# Designing an antibody Fv against competence protein ComN

The target is competence protein ComN from Bacillales.

Target sequence: MSENFNYVEMRDYIEPFLRSKHEEFQLLGIERLSIDDLWDFVLFTIEKKKADKPSRLYQLVNHVMSLSVNDYMNKLRVDMFKGTEIQLTDDLFSSFN

Starting heavy chain (HC) and light chain (LC), each numbered sequentially: VH: QVQLQESGPGLVKPSETLSLTCTVSGFSISRNSWHWVRQAPGKGLEWLGVIDEVGNTYYNTPFTSRLTISVDTSKNQFSLKLSSVTAADTAVYYCARSYGGGMDHWGQGTLVTVSS VL: EIVLTQSPDFQSVTPKEKVTITCRASQSVYIFLHWYQQKPDQSPKLLIKHASSLESGIPSRFSGSGSGTDFTLTINSLEAEDAATYYCQQTFQKPKTFGQGTKLEIK

A model of the two together, with the target as the first chain:
Amino acid sequence: MSENFNYVEMRDYIEPFLRSKHEEFQLLGIERLSIDDLWDFVLFTIEKKKADKPSRLYQLVNHVMSLSVNDYMNKLRVDMFKGTEIQLTDDLFSSFN
Amino acid sequence: QVQLQESGPGLVKPSETLSLTCTVSGFSISRNSWHWVRQAPGKGLEWLGVIDEVGNTYYNTPFTSRLTISVDTSKNQFSLKLSSVTAADTAVYYCARSYGGGMDHWGQGTLVTVSS
Amino acid sequence: EIVLTQSPDFQSVTPKEKVTITCRASQSVYIFLHWYQQKPDQSPKLLIKHASSLESGIPSRFSGSGSGTDFTLTINSLEAEDAATYYCQQTFQKPKTFGQGTKLEIK
């Protein structure tokens, strides 16, 4: 593993974990989230961190596996409050609230 | 290894529907996001829309009433239909793939001219 | 919708010089900003993803920096084959808009 770890470039190395999280979100009712959008969400949540960004592959995996549907729903709520355009379904909101 | 190729008529009459198909090889179309982008002669890139592997479609605002993007998984293809075309729709049309970021694979582009 | 404004629109440059192109977003796009190169009569080619991540097969003389609203593409030592039009694109929010482009020519 390189000393110069860049988590943005590590999607392929952790693809099975990302797919597992994606399937978890789909089973929990977030059926309209694509895997690319999930990856963007993973990156977004890391960019919000300050000093605790992943510097090792296992830390990136731990971050991905710790994300919850509630974490994603909170981002959607914040984006709606700020007026950011996002695609939402009425079914998604009604299923979780 | 992933290759995309646009196909369809190069000339379309005004008020008719522009119809293009992108054939994907080297990768399953059911796994990524698939985009249409166009470029009018001498102009910049214009994002038209996307279809993702879960079936969501998003269209750029000027095209929401005229644009349809669809997928045919049995042929590993996705398609664009743009209704009620005018000369302003004359452009090179590109299909492209995205993989968690920008569009990393593009077709060669096909010129569509809207003219009587 | 998020508007991306590139500067300059056009630049005539000498080989071996450092070239800087900027892209400014009308609101924060975090790191979800990508750079493309388009040579005449060719399809666009992804250079940089997520502001600073160099795409596989792209020469190391290309680099990207920035986050939020202000982004920079840098070509450290310009080569003749780098004459092209460069576009930024944001993917933070749909529609996934492009900048208007920056054309580089070789003096």

Every structure and outcome here is a computed prediction, and none has been confirmed by experiment.

## Candidate 1

Q: In the starting design, HC R31 sits near the like-charged target R19, and HC S98 grazes target D36. LC F32 lies against target D40, L43 and F44, while LC K94 forms a salt bridge with target D37. Evaluate HC R31K, HC S98R, LC F32I and LC K94S together: is the predicted binder better, worse or equivalent?

A: Better, and this becomes the working design. HC R98 rests on target D36 and forms salt bridges with D37 and D40, while HC K31 makes a backbone hydrogen bond to target R19. HC N32 and HC S33 gain hydrogen bonds to target D36. LC I32 keeps only target D40, and LC S94 has no lasting contact. Placing arginine in an acidic cluster plausibly outweighs those losses, though this candidate cannot separate the four changes.

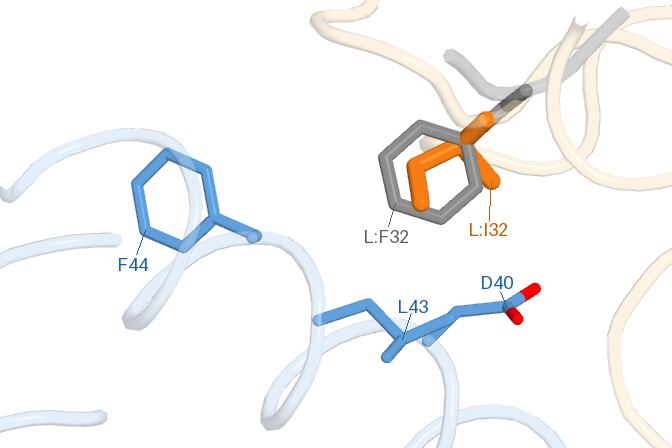
LC F32I beside target D40, L43 and F44, with the old side chain gray, the new one orange and target residues blue. Only one of the repeated predictions is pictured each time, with dashes for its possible hydrogen bonds; the text follows the consensus of the predictions, so the two can differ.

## Candidate 2

Q: HC D52 rests on target S34, and HC R98 pairs with target D37 and D40. LC H50 touches target V8 and L43 and hydrogen-bonds to D40, while LC Q93 brushes target D79. Do HC D52Y, HC R98S, LC H50W and LC Q93K favour predicted binding or disfavour it?

A: They strongly disfavour it, so the working design stays. The model cannot place this candidate reliably, leaving no contacts to inspect. Lost salt bridges or crowding by the larger aromatic side chains could be responsible.

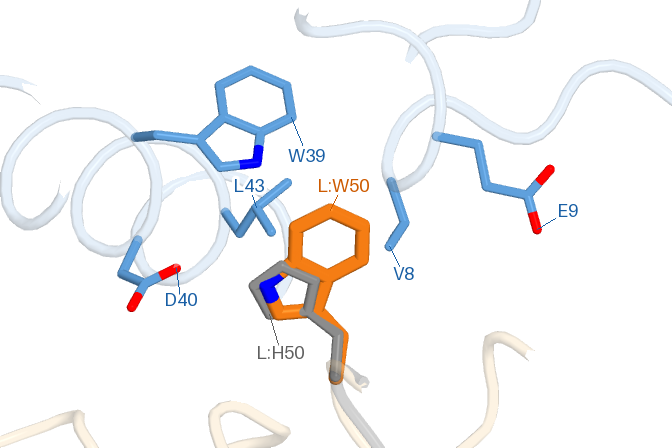
LC H50W, laid onto the working design's pose, near target V8, E9, W39, D40 and L43.

## Candidate 3

Q: HC R98 lies against target D36 and bridges to D37 and D40. Is predicted binding preserved, improved or reduced following HC R98S alone?

A: Greatly reduced, and the arginine is kept. Serine only grazes target D36, and HC K31, HC N32 and HC S33 lose hydrogen bonds to the target as well. The long, positive side chain appears both to complement the acidic helix and to hold the neighbouring loop against the target. Its removal could be enough to account for candidate 2.

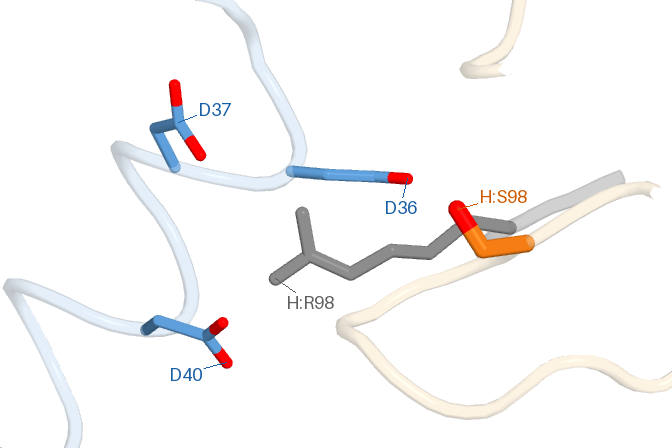
HC R98S beside target D36, D37 and D40.

## Candidate 4

Q: HC N32, in CDR-H1, touches target D36 and hydrogen-bonds to it. Is the HC N32W variant predicted to bind worse than the working design?

A: Yes, worse, and it is set aside. Tryptophan makes only glancing contact with target R19. Backbone hydrogen bonds from HC S33 to target D36 and from HC G101 to target D40 also disappear, suggesting that the bulky ring disturbs a close polar fit.

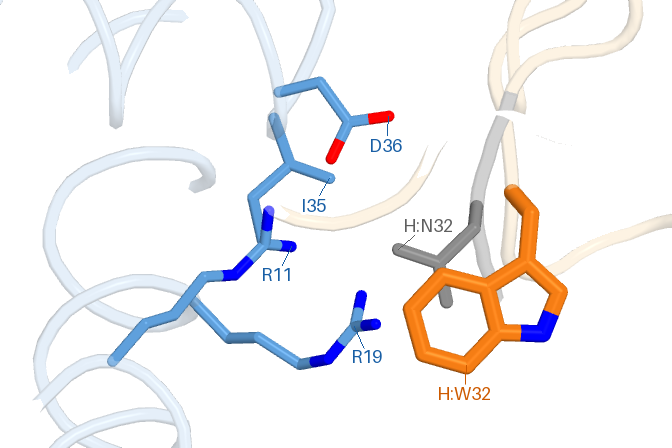
HC N32W among target R11, R19, I35 and D36.

## Candidate 5

Q: HC N32 and the backbone of HC G100 hydrogen-bond to target D36, beside the salt bridges of HC R98. HC E53 contacts target H22, S34 and I35 and lies near the like-charged D36. Do HC N32F, HC E53N, HC R98Y and HC G100R render the binder less effective in the model?

A: Yes, far less effective, and none is kept. No dependable binding arrangement emerges. Losing HC R98 is a likely contributor, given candidate 3, and an arginine at HC position 100 does not rescue this combination.

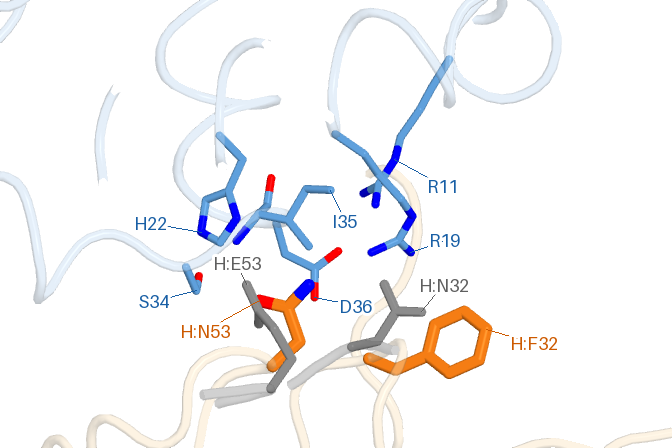
HC E53N and HC N32F, laid onto the working design's pose, near target R11, R19, H22, S34, I35 and D36.

## Candidate 6

Q: HC Y58, in CDR-H2, lies against target R32 and hydrogen-bonds to its backbone. Evaluate HC Y58L: does the model expect a better binder, a worse one or an equivalent one?

A: A better binder, so HC Y58L joins the working design. Leucine only brushes target R32. Elsewhere, HC E53 is no longer close to the like-charged target D36, and LC S53 settles against target E9. The local contacts do not explain the gain, although a smaller side chain may let the Fv seat itself more comfortably.

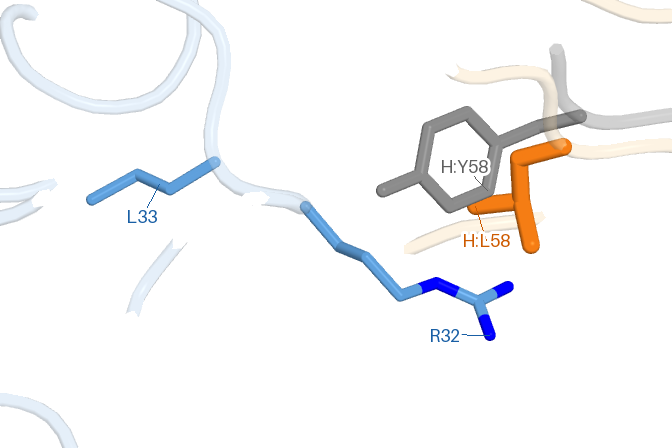
HC Y58L beside target R32 and L33.

## Candidate 7

Q: HC Y99, in CDR-H3, rests against target R11 and D12 and hydrogen-bonds to D12. Does HC Y99W favour or disfavour modelled binding?

A: It disfavours it, and tyrosine stays. Tryptophan still bonds to target D12 and lies against R11 and E15, but HC N32 loses its hydrogen bond to target D36. The larger ring may fit this polar surface less well, even with similar contacts.

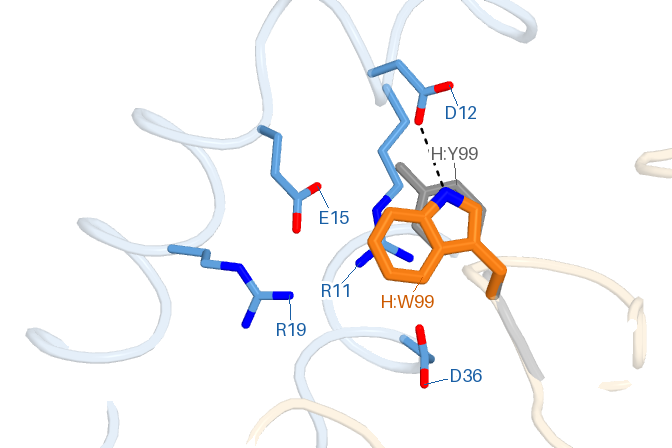
HC Y99W among target R11, D12, E15, R19 and D36.

## Candidate 8

Q: HC D52 touches target S34, and HC Y99 touches target R11 and D12. LC Y30 lies along target F44, E47 and K48, with LC I32 against target D40 and L43. Is computed binding preserved, improved or reduced following HC D52E, HC Y99V, LC Y30K and LC I32D?

A: Sharply reduced, leaving the working design unchanged. The predicted placement is too uncertain to read. Removing two aromatic contacts and putting a negative charge near target D40 are both plausible costs, but no single change can be blamed.

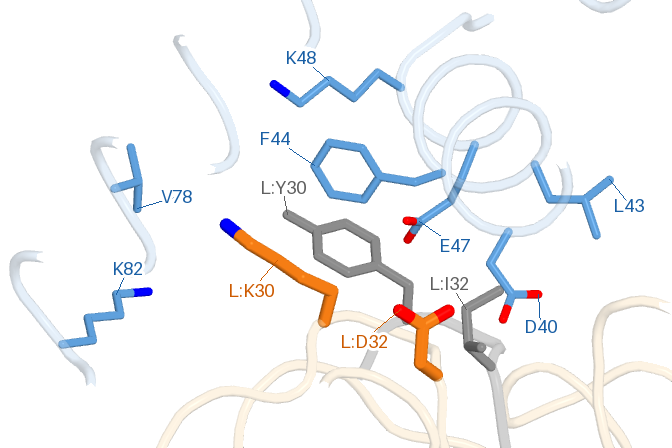
LC Y30K and LC I32D near target D40, L43, F44, E47, K48, V78 and K82.

## Candidate 9

Q: LC F92, in CDR-L3, sits against target F44 and K75, and its backbone hydrogen-bonds to K75. Is the LC F92Q variant expected to be worse at binding than the working design?

A: Yes, much worse, so phenylalanine remains. Glutamine gives up those contacts for a hydrogen bond to target D79. LC Y30 also moves its contacts to target D79, leaving E47 and K48. A flexible polar side chain probably cannot replace a ring that covers the hydrophobic target F44.

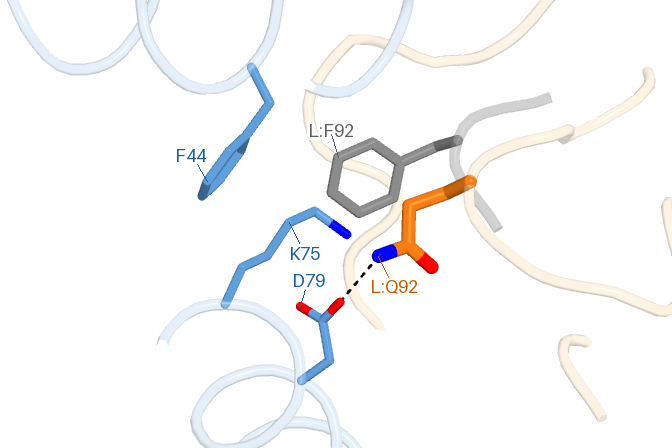
LC F92Q beside target F44, K75 and D79.

## Candidate 10

Q: HC N56 hydrogen-bonds to the backbone of target E31, HC T57 grazes target R32, and HC Y99 engages target R11 and D12. LC S28 has no consistent contact. Do HC N56V, HC T57N, HC Y99D and LC S28T make predicted binding less effective?

A: Yes, far less effective, and the candidate is dropped. HC V56 rests on target R32, while HC N57 and LC T28 merely brush the target. HC D99 forms a salt bridge with target R11 but sits near the acidic D12 and D36. Repulsion and the lost ring are likely costs, though neither is isolated here.

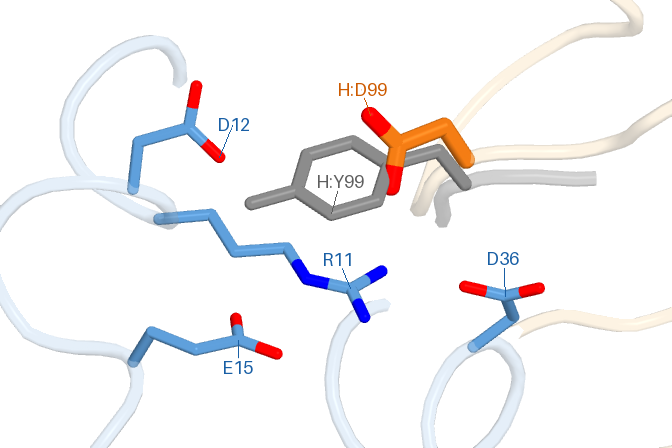
HC Y99D among target R11, D12, E15 and D36.

## Candidate 11

Q: HC D52, in CDR-H2, lies against target S34. Evaluate HC D52N: is the modelled binder better, worse or equivalent?

A: Better, and HC D52N enters the working design. Asparagine keeps the contact with target S34 and adds hydrogen bonds to the backbone of E31 and L33. Its amide can donate hydrogen bonds, which a charged aspartate of similar size cannot. This probably outweighs the bonds to target D36 that HC N32 and HC S33 lose.

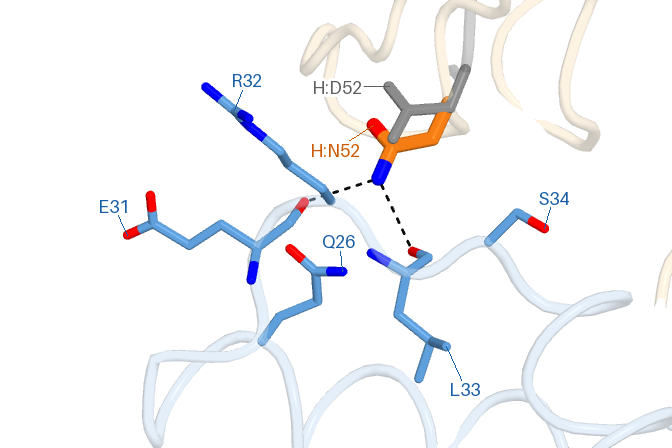
HC D52N beside target Q26, E31, R32, L33 and S34.

## Candidate 12

Q: LC I32, in CDR-L1, touches target D40 and L43. Does LC I32V favour or disfavour predicted binding?

A: Neither, it seems, so isoleucine stays. The shorter valine keeps target D40 but loses L43, which suggests that this extra reach contributes little.

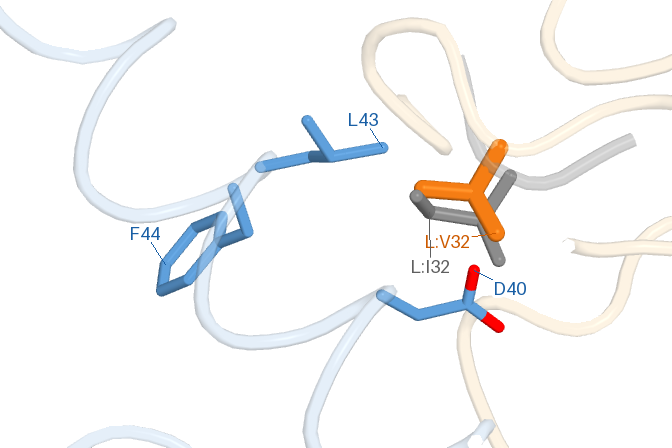
LC I32V beside target D40, L43 and F44.

## Candidate 13

Q: HC S33, in CDR-H1, now only grazes target S34. Is expected binding preserved, improved or reduced following HC S33D?

A: Preserved, and the change is not adopted. Aspartate touches and hydrogen-bonds to target S34, but it lies near the acidic D36 and D37, and HC N52 loses its bond to target L33. The gains and costs may cancel.

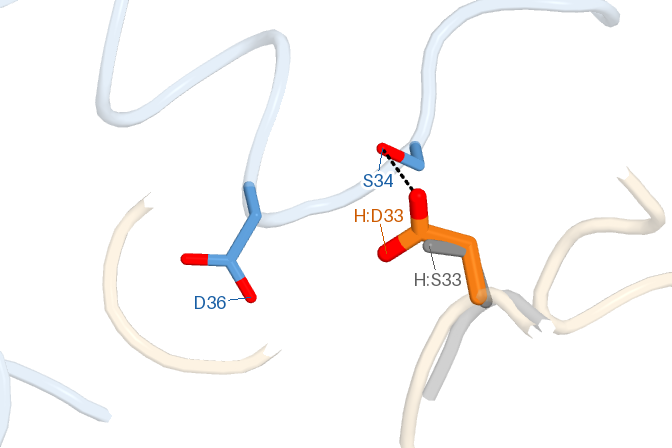
HC S33D beside target S34 and D36.

## Candidate 14

Q: HC V54, in CDR-H2, makes slight contact with target Q26 and E31. Is the HC V54S variant computed to bind worse than the working design?

A: No, they are comparable, and valine stays. Serine hydrogen-bonds to target Q26, but such a bond may do little more than replace one with water.

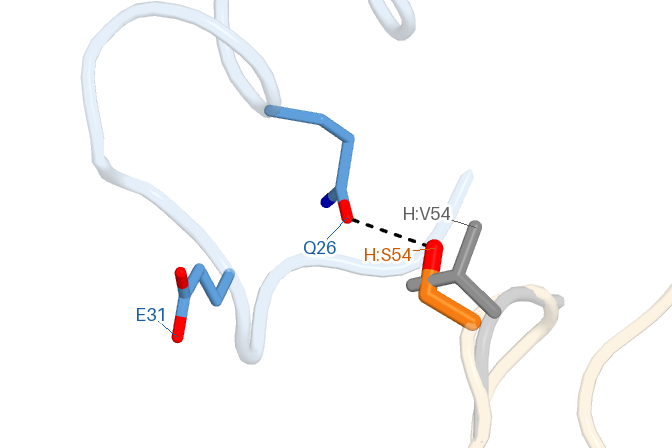
HC V54S beside target Q26 and E31.

## Candidate 15

Q: HC V54 still skims target Q26 and E31. Does HC V54I render the binder less effective in the prediction?

A: No, it is about equally effective, and the working design stands. Isoleucine lies more fully against both target residues without a clear benefit. Since serine is also tolerated, this position probably contributes little.

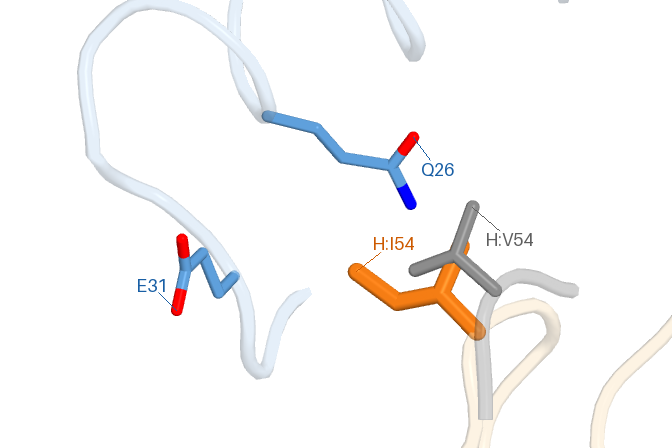
HC V54I beside target Q26 and E31.

## The final design

Candidate 11 is the best overall, with far better predicted binding than the start. It carries HC R31K, HC D52N, HC Y58L, HC S98R, LC F32I and LC K94S.

Final sequences: VH: QVQLQESGPGLVKPSETLSLTCTVSGFSISKNSWHWVRQAPGKGLEWLGVINEVGNTLYNTPFTSRLTISVDTSKNQFSLKLSSVTAADTAVYYCARRYGGGMDHWGQGTLVTVSS VL: EIVLTQSPDFQSVTPKEKVTITCRASQSVYIILHWYQQKPDQSPKLLIKHASSLESGIPSRFSGSGSGTDFTLTINSLEAEDAATYYCQQTFQSPKTFGQGTKLEIK

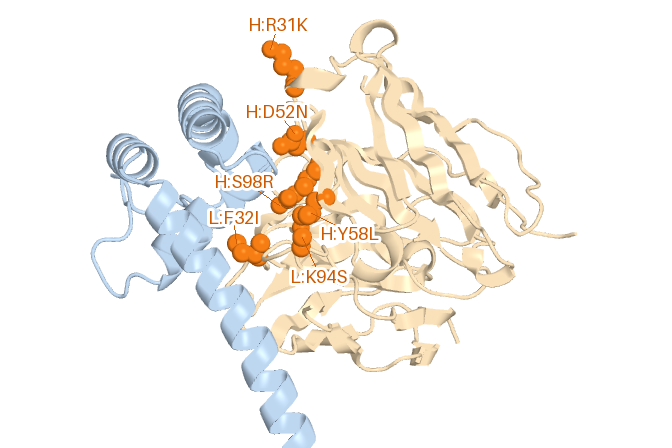
The whole final complex, with the target pale blue, the binder pale orange and side chains that differ from the start as orange spheres.

## What ComN wants from a binder

The predictions most clearly favour two anchors: arginine at HC 98, facing the acidic target D36, D37 and D40, and phenylalanine at LC 92, against target F44 and K75. Replacing either with a neutral polar residue carries a large predicted cost.

Around these, they favour a neutral hydrogen-bond donor at HC 52 for the backbone of target E31 and L33, and tyrosine at HC 99 against target R11 and D12. A compact asparagine is preferred to tryptophan at HC 32, and leucine to tyrosine at HC 58. LC 32 accepts isoleucine or valine, while HC 33 and HC 54 tolerate the changes tried.

The predictions argue against tryptophan at HC 32 or HC 99 and against trading the aromatic anchor for a hydrogen bond. Acidic residues at HC 99 and LC 32 also look unfavourable, though that evidence comes only from candidates with several changes at once.